# Designing a nanobody against Filamin-A

Target, Filamin-A from Entomobryomorpha (possibly a single domain): MIFATGRALREGTARGQNNFKLFVENPADELDVCLHLDVGIEGPGKSQLTTQNFGNGTISVNYRVAKEGPYIINVTYQGKHVAGSPFHIKVR

Starting nanobody, with sequential rather than antibody numbering: QVQLVESGGGLVQPGGSLRLSCAASGFTISDSIMGWYRQAPGKQRELVARFSSGGSAYYADSVKGRFTISGDNAKNTVYLQMNSLKPEDTAVYYCNALVARRGSRLTFKAYWGQGTQVTVSS

Every structure and binding outcome here is computed, not measured.

## Round 1

Q: In the binder's CDR2, S52 packs against target N53 and hydrogen-bonds to its backbone, while A57 grazes target F54. What does S52N+A57L do?

A: It is predicted to bind worse than the parent, the best design so far. Both new residues only brush the target, and the hydrogen bond disappears. Asparagine may be too long to reproduce serine's geometry.

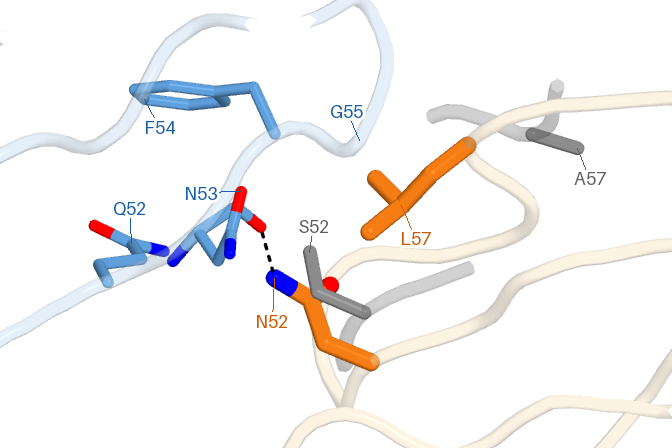
S52N+A57L beside target Q52 through G55, with old side chains gray, new ones orange and target residues blue. These views use one predicted model apiece and draw its polar contacts as dashes; the description keeps to bonds found in a majority of the models.

## Round 2

Q: Binder Y58 in CDR2 rests on target P27, and F108 in CDR3 on target C34 and T51. How does Y58N+F108N fare?

A: The calculation strongly disfavors it, and finds no reliable binding mode. Small polar amides probably cannot replace the nonpolar surface of these rings, though either mutation could be responsible.

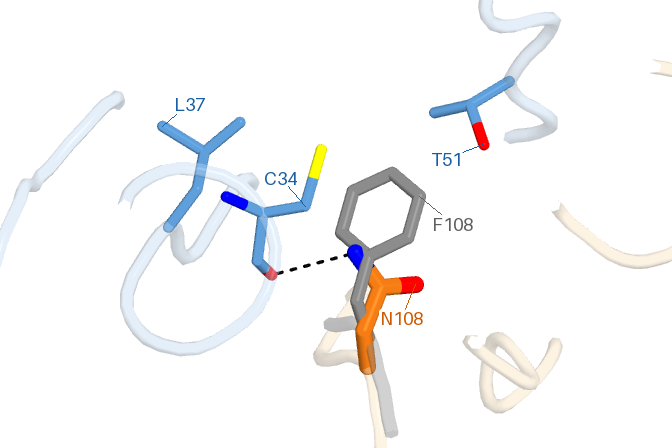
F108N near target C34, L37 and T51.

## Round 3

Q: Binder S52 bonds to the backbone of target N53, and R105 in CDR3 forms a salt bridge with target D38. What follows from S52N+R105S?

A: The variant comes out far behind in the prediction, with its placement uncertain. S52N was less costly with its round 1 partner, which points tentatively to R105S: serine lacks the charge and reach for the salt bridge.

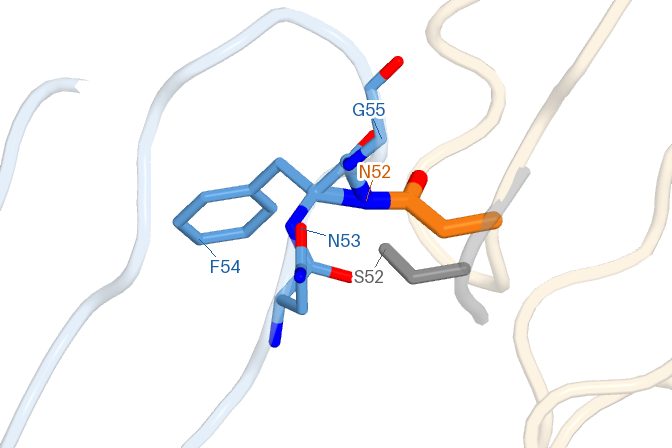
S52N near target N53, F54 and G55.

## Round 4

Q: Binder Y58 lies against target P27, and G103 in CDR3 makes a backbone hydrogen bond with target L49. What is expected of Y58L+G103L?

A: It is expected to reduce affinity sharply. No dependable complex emerges. Leucine lacks tyrosine's flat face, and at 103 it may restrict a backbone shape that glycine allows.

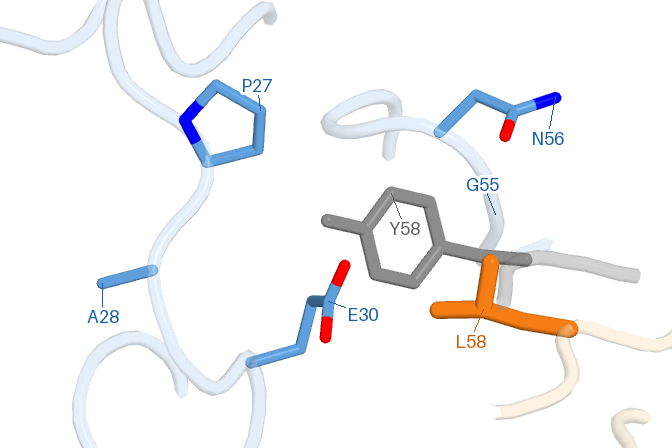
Y58L among target P27, A28, E30, G55 and N56.

## Round 5

Q: Binder I33 in CDR1 packs against target N53, while R102 in CDR3 skims target L49. How does I33Q+R102E compare?

A: It is predicted to bind better and becomes the parent. Q33 packs on target F54, while E102 lies against target T50 and bonds to the T51 backbone. Binder S53 gains a bond to the target F54 backbone as binder S52 loses its bond to N53. Glutamate may help by accepting a hydrogen bond from the target strand, but neither mutation is tested alone.

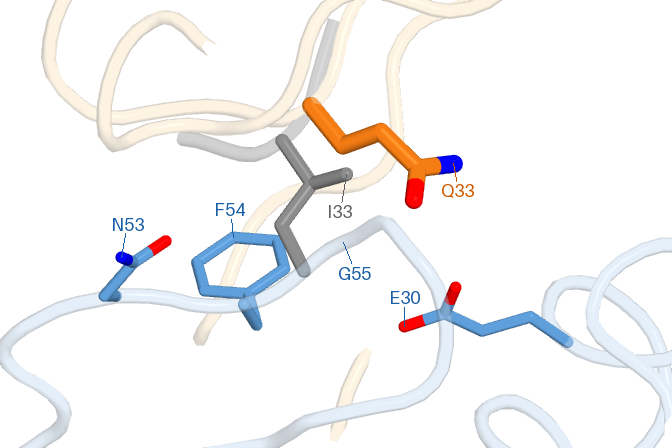
I33Q near target E30, N53, F54 and G55.

## Round 6

Q: Binder E102 engages target T50 and T51, and F108 now touches target C34, L37, F54 and I59. What about E102Y+F108K?

A: The pair is predicted to be highly damaging, and the model cannot place the binder with confidence. Lysine would bring a charge into a hydrophobic patch, and tyrosine may not reproduce glutamate's hydrogen bond.

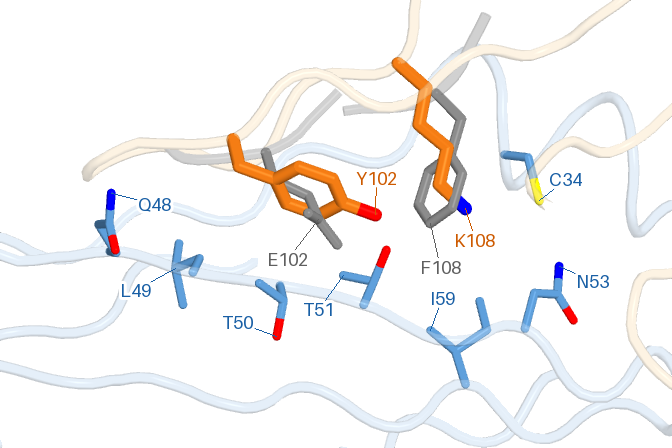
E102Y+F108K near target C34, Q48 through T51, N53 and I59.

## Round 7

Q: Binder L106 in CDR3 bonds backbone to backbone with target V39 and packs on target L49, T51 and V61. F108 covers the patch around target C34. What does L106F+F108I do?

A: It is predicted to bind far worse, without a trustworthy pose. Both sites stay hydrophobic, so shape probably matters: a ring may crowd 106, or isoleucine may fit poorly at 108.

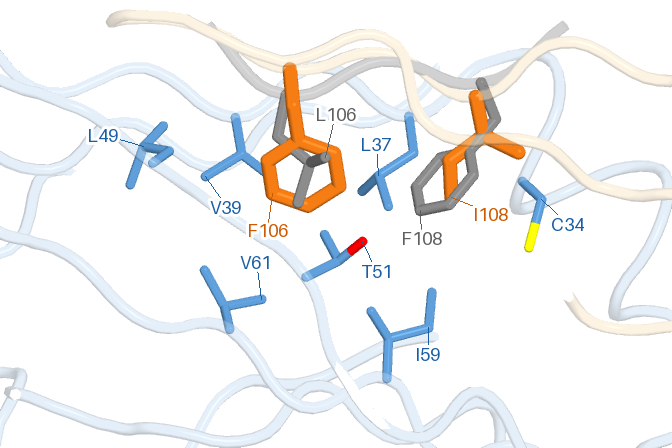
L106F+F108I near target C34, L37, V39, L49, T51, I59 and V61.

## Round 8

Q: In CDR3, binder V99 has no lasting target contact, while L106 bonds to target V39 and touches L49, T51 and V61. How does V99L+L106V fare?

A: The calculation favors it, and both mutations are carried forward. V106 keeps those contacts except V61, and L99 still makes no steady contact. Binder Q33 gains a bond to target N53, and the bond to the target F54 backbone passes from binder S53 to S52. Valine's preference for extended backbones may help, though L99 could also shape the loop.

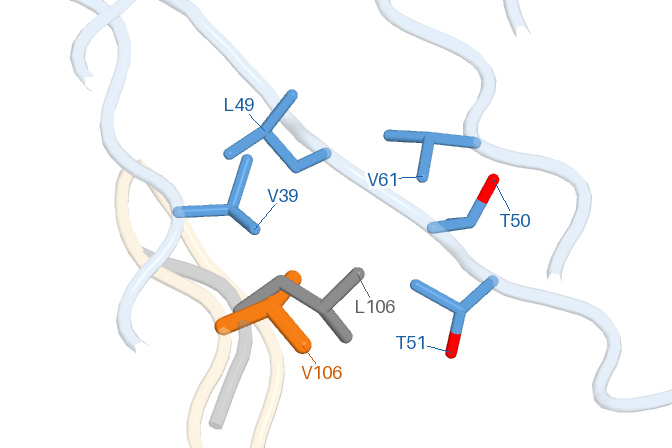
L106V near target V39, L49, T50, T51 and V61.

## Round 9

Q: Binder L98 in CDR3 packs on helical target residues L31 and C34, and V106 on target L49 and T51. What follows from L98F+V106L?

A: The variant falls far behind in the prediction. F98 additionally reaches target L35 and F54, and L106 regains V61, but the hydrogen bonds that Q33 and S52 gained in round 8 vanish. Earlier parents accommodated L106, so the bulkier F98 may be shifting the interface.

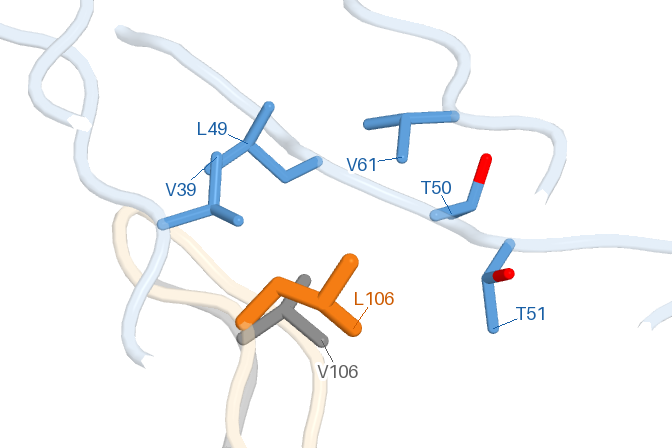
V106L near target V39, L49, T50, T51 and V61.

## Round 10

Q: Binder S52 bonds to the backbone of target N53 and F54, and Y58 sits on target P27. What is expected of S52R+Y58D?

A: A large drop in affinity is expected. R52 packs on target N56 without serine's bonds, while D58 leaves P27 and only grazes target G55. Binder Q33 and R50 also lose hydrogen bonds. Arginine seems too long for serine's role, and aspartate a poor partner for proline.

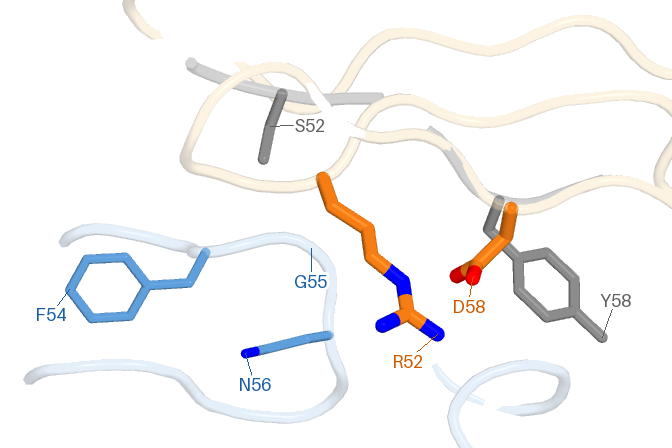
S52R+Y58D near target F54, G55 and N56, with the old binder laid onto the new pose.

## Round 11

Q: Binder G55 in CDR2 makes no consistent target contact, and R105 pairs with target D38. How does G55L+R105E compare?

A: It is strongly disfavored by the calculation, which yields no convincing complex. Glutamate would face a like charge at D38. Losing glycine could also strain the CDR2 turn.

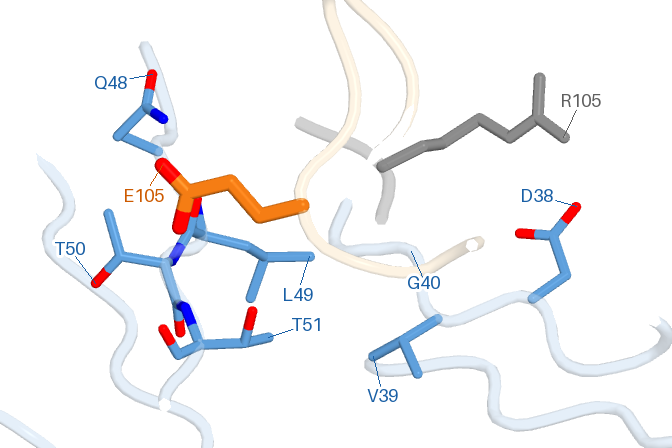
R105E near target D38 through G40 and Q48 through T51, with the variant laid onto the parent's pose.

## Round 12

Q: In CDR2, binder R50 forms a salt bridge with target E30 and bonds to the backbone of target P27 and G55. Binder G54 just brushes target Q52. What does R50Y+G54F do?

A: It is predicted to be advantageous and becomes the parent. Y50 hydrogen-bonds to target E30 and the P27 and G57 backbone, while packing on target P27, E30 and G55. Binder F54 packs on target Q52 and F54, and binder S56 takes over from S52 in bonding to the target F54 backbone. The added packing plausibly outweighs the lost salt bridge.

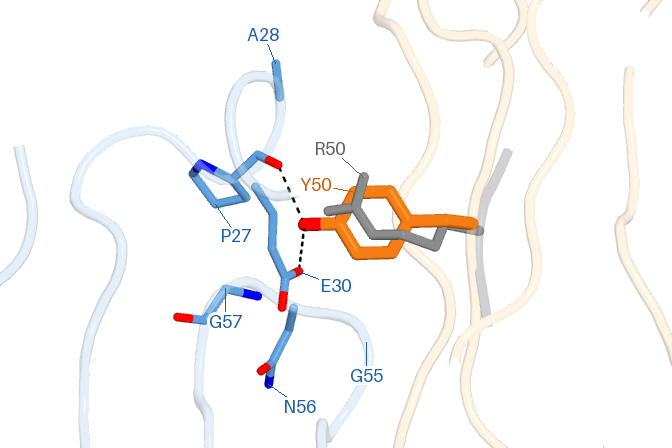
R50Y among target P27, A28, E30, G55, N56 and G57.

## Round 13

Q: Binder S56 shares a backbone hydrogen bond with target F54, and Y58 now covers target P27 and A28. What about S56T+Y58W?

A: The pair is predicted to bind much worse. T56 has no steady contact, and W58 keeps A28 but loses P27. Binder F54 also leaves target Q52. The larger ring or the branched threonine may displace CDR2.

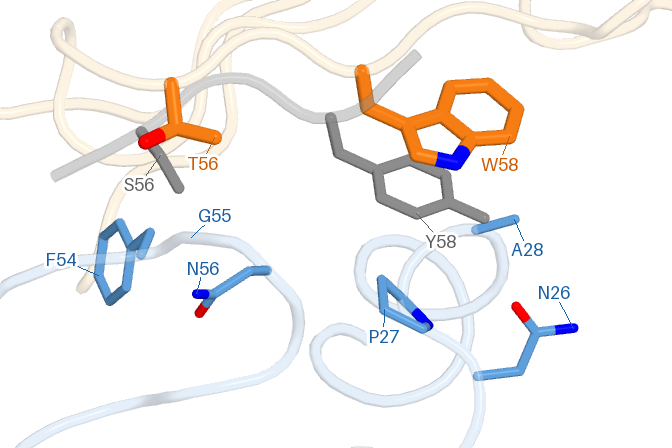
S56T+Y58W near target N26 through A28 and F54 through N56.

## Round 14

Q: Binder Y58 packs on target P27 and A28, while E102 touches target T50 and bonds to both backbone and side chain of T51. How does Y58I+E102P fare?

A: It comes out far behind in the prediction. I58 retains only P27, and P102 packs on target Q48 and T50 without bonding to T51. Binder S56 loses its backbone bond too. Proline has no polar side chain to replace glutamate's, and isoleucine probably covers less than tyrosine.

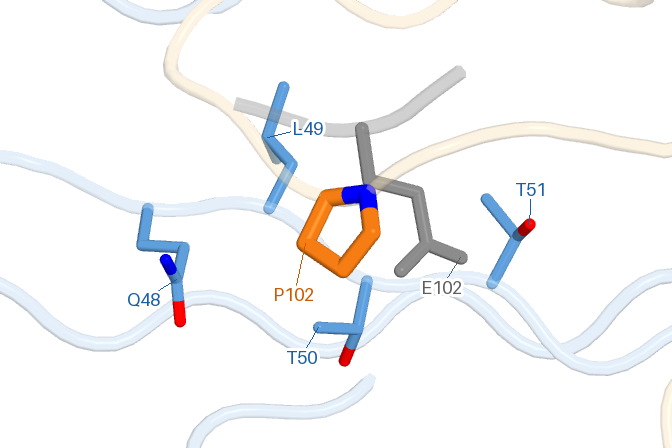
E102P near target Q48 through T51.

## Round 15

Q: In CDR3, binder A100 lightly touches target T51, and F108 packs on target C34. What follows from A100G+F108L?

A: The prediction is heavily against it, with no well-defined binding mode. Glycine may loosen the loop. However, every replacement of F108 so far accompanies an uncertain pose, suggesting that its ring matters.

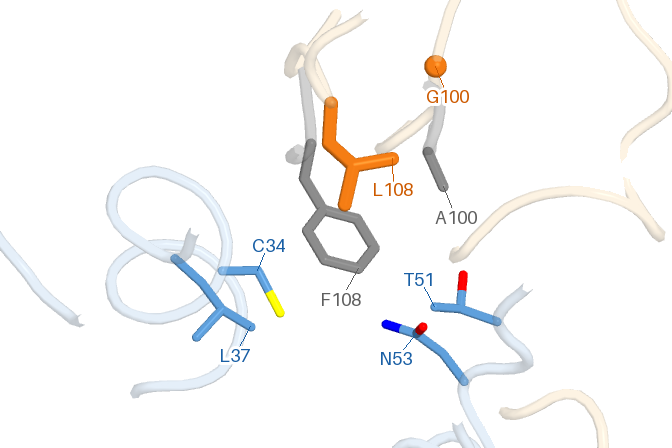
A100G+F108L near target C34, L37, T51 and N53, with the variant laid onto the parent's pose.

## Round 16

Q: Binder Y50 engages target P27, E30, G55 and G57, while S52 bonds to the target N53 backbone and packs on target F54. What is expected of Y50R+S52E?

A: It is expected to reduce affinity. R50 recovers the E30 salt bridge but loses tyrosine's packing. E52 lies against target G55 and N56 without serine's bond, and binder F54 loses its packing too. The salt bridge apparently cannot make up for these losses.

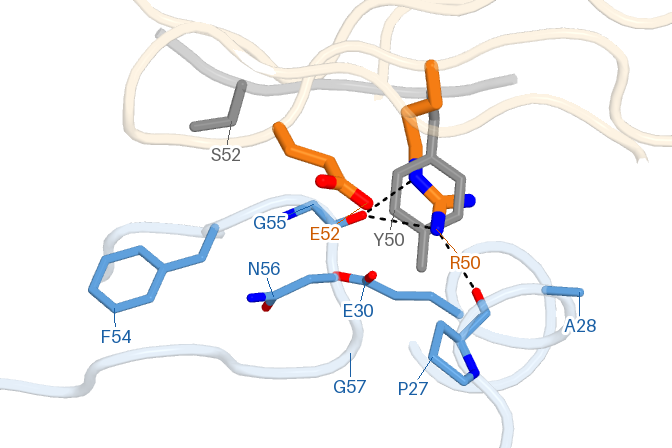
Y50R+S52E near target P27, A28, E30 and F54 through G57.

## Round 17

Q: Binder Q33 packs on target N53, and K109 in CDR3 grazes target L35. What does Q33I+K109E do?

A: It is predicted to be very damaging. I33 and E109 keep the same contacts, and binder T107 adds packing on target D38, so the contacts do not explain the result. One possibility is that E109 sits unfavorably near the target's acidic residues.

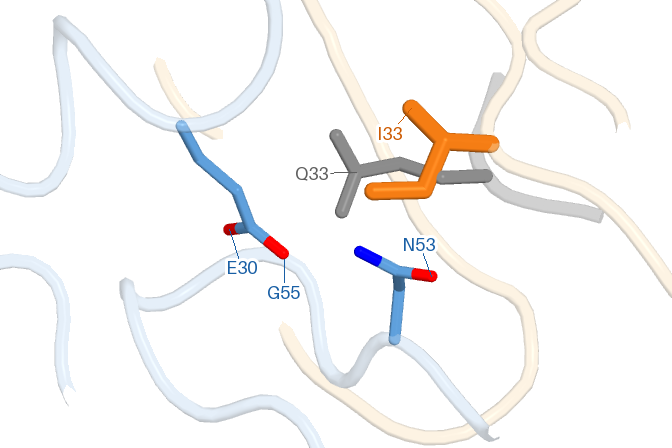
Q33I near target E30, N53 and G55.

## Round 18

Q: Binder Y50 packs and hydrogen-bonds around target P27 and E30, and binder F54 lies on target Q52 and F54. How does Y50R+F54D compare?

A: The calculation disfavors it. R50 pairs with E30 again, and D54 touches target F54 but not Q52. Binder Q33 gains a bond to target E30, while binder S52 and S56 lose theirs to the target backbone. The rings may help seat CDR2, though their separate contributions are unresolved.

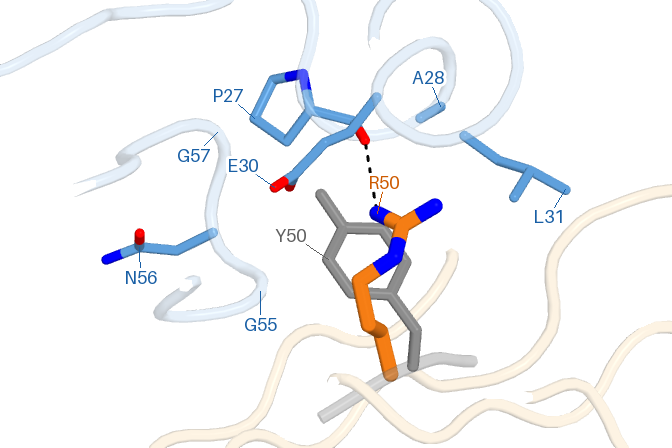
Y50R near target P27, A28, E30, L31 and G55 through G57.

## Round 19

Q: Binder F54 packs on target Q52 and F54, and A110 in CDR3 on target L35. What about F54L+A110L?

A: It is predicted to bind far worse. L54 keeps the same partners and L110 additionally reaches target L31, but binder N96 and W112 lose L31, and binder S56 loses its backbone bond. The larger residue at 110 may push its neighbors off the helix, though F54L could contribute.

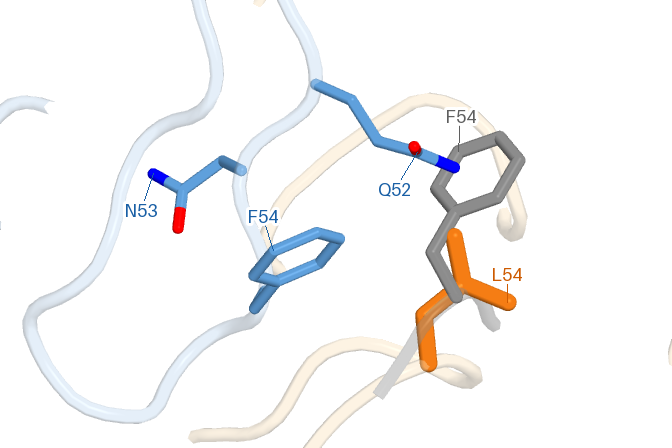
F54L near target Q52, N53 and F54.

## What the predictions favor

The best design comes from round 12 and carries I33Q+R50Y+G54F+V99L+R102E+L106V. It is predicted to bind far better than the start, with a confidently modelled interface.

Final nanobody: QVQLVESGGGLVQPGGSLRLSCAASGFTISDSQMGWYRQAPGKQRELVAYFSSFGSAYYADSVKGRFTISGDNAKNTVYLQMNSLKPEDTAVYYCNALLAREGSRVTFKAYWGQGTQVTVSS

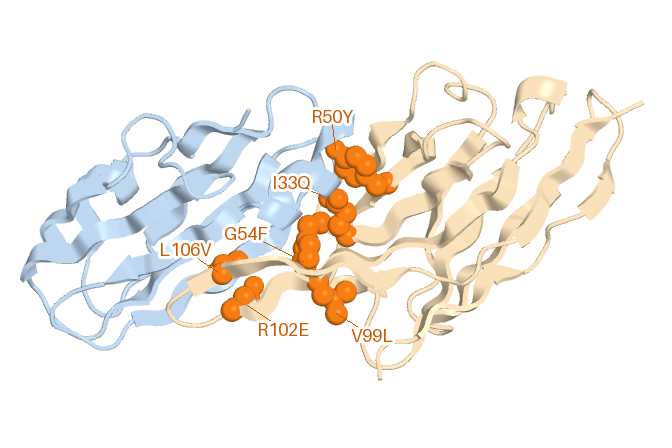
The final complex, with the target pale blue, the binder pale orange and side chains that differ from the start as orange spheres.

Because mutations come in pairs, preferences at individual positions are inferences. Along the target's strands, the predictions favor a CDR3 whose G103, S104 and V106 make backbone bonds to target L49, I41 and V39. They also favor a positive R105 opposite target D38, a hydrogen-bonding E102 at target T51, and a compact hydrophobic residue at binder 106.

Against target L31, C34 and L35, the preferred binder surface is closely fitted and largely nonpolar: L98, the F108 ring and a small A110, with framework Y37 and W112. Around target P27, A28 and E30, tyrosines at binder 50 and 58 fare best. Target Q52 through F54 suit an aromatic residue at binder 54, small serines at 52 and 56, and glutamine at 33.

The predictions argue against replacing binder Y58 or F108, removing the positive charge at 105, or enlarging 52, 98 or 110. Extra contact from a bigger side chain can come with lost hydrogen bonds and packing nearby.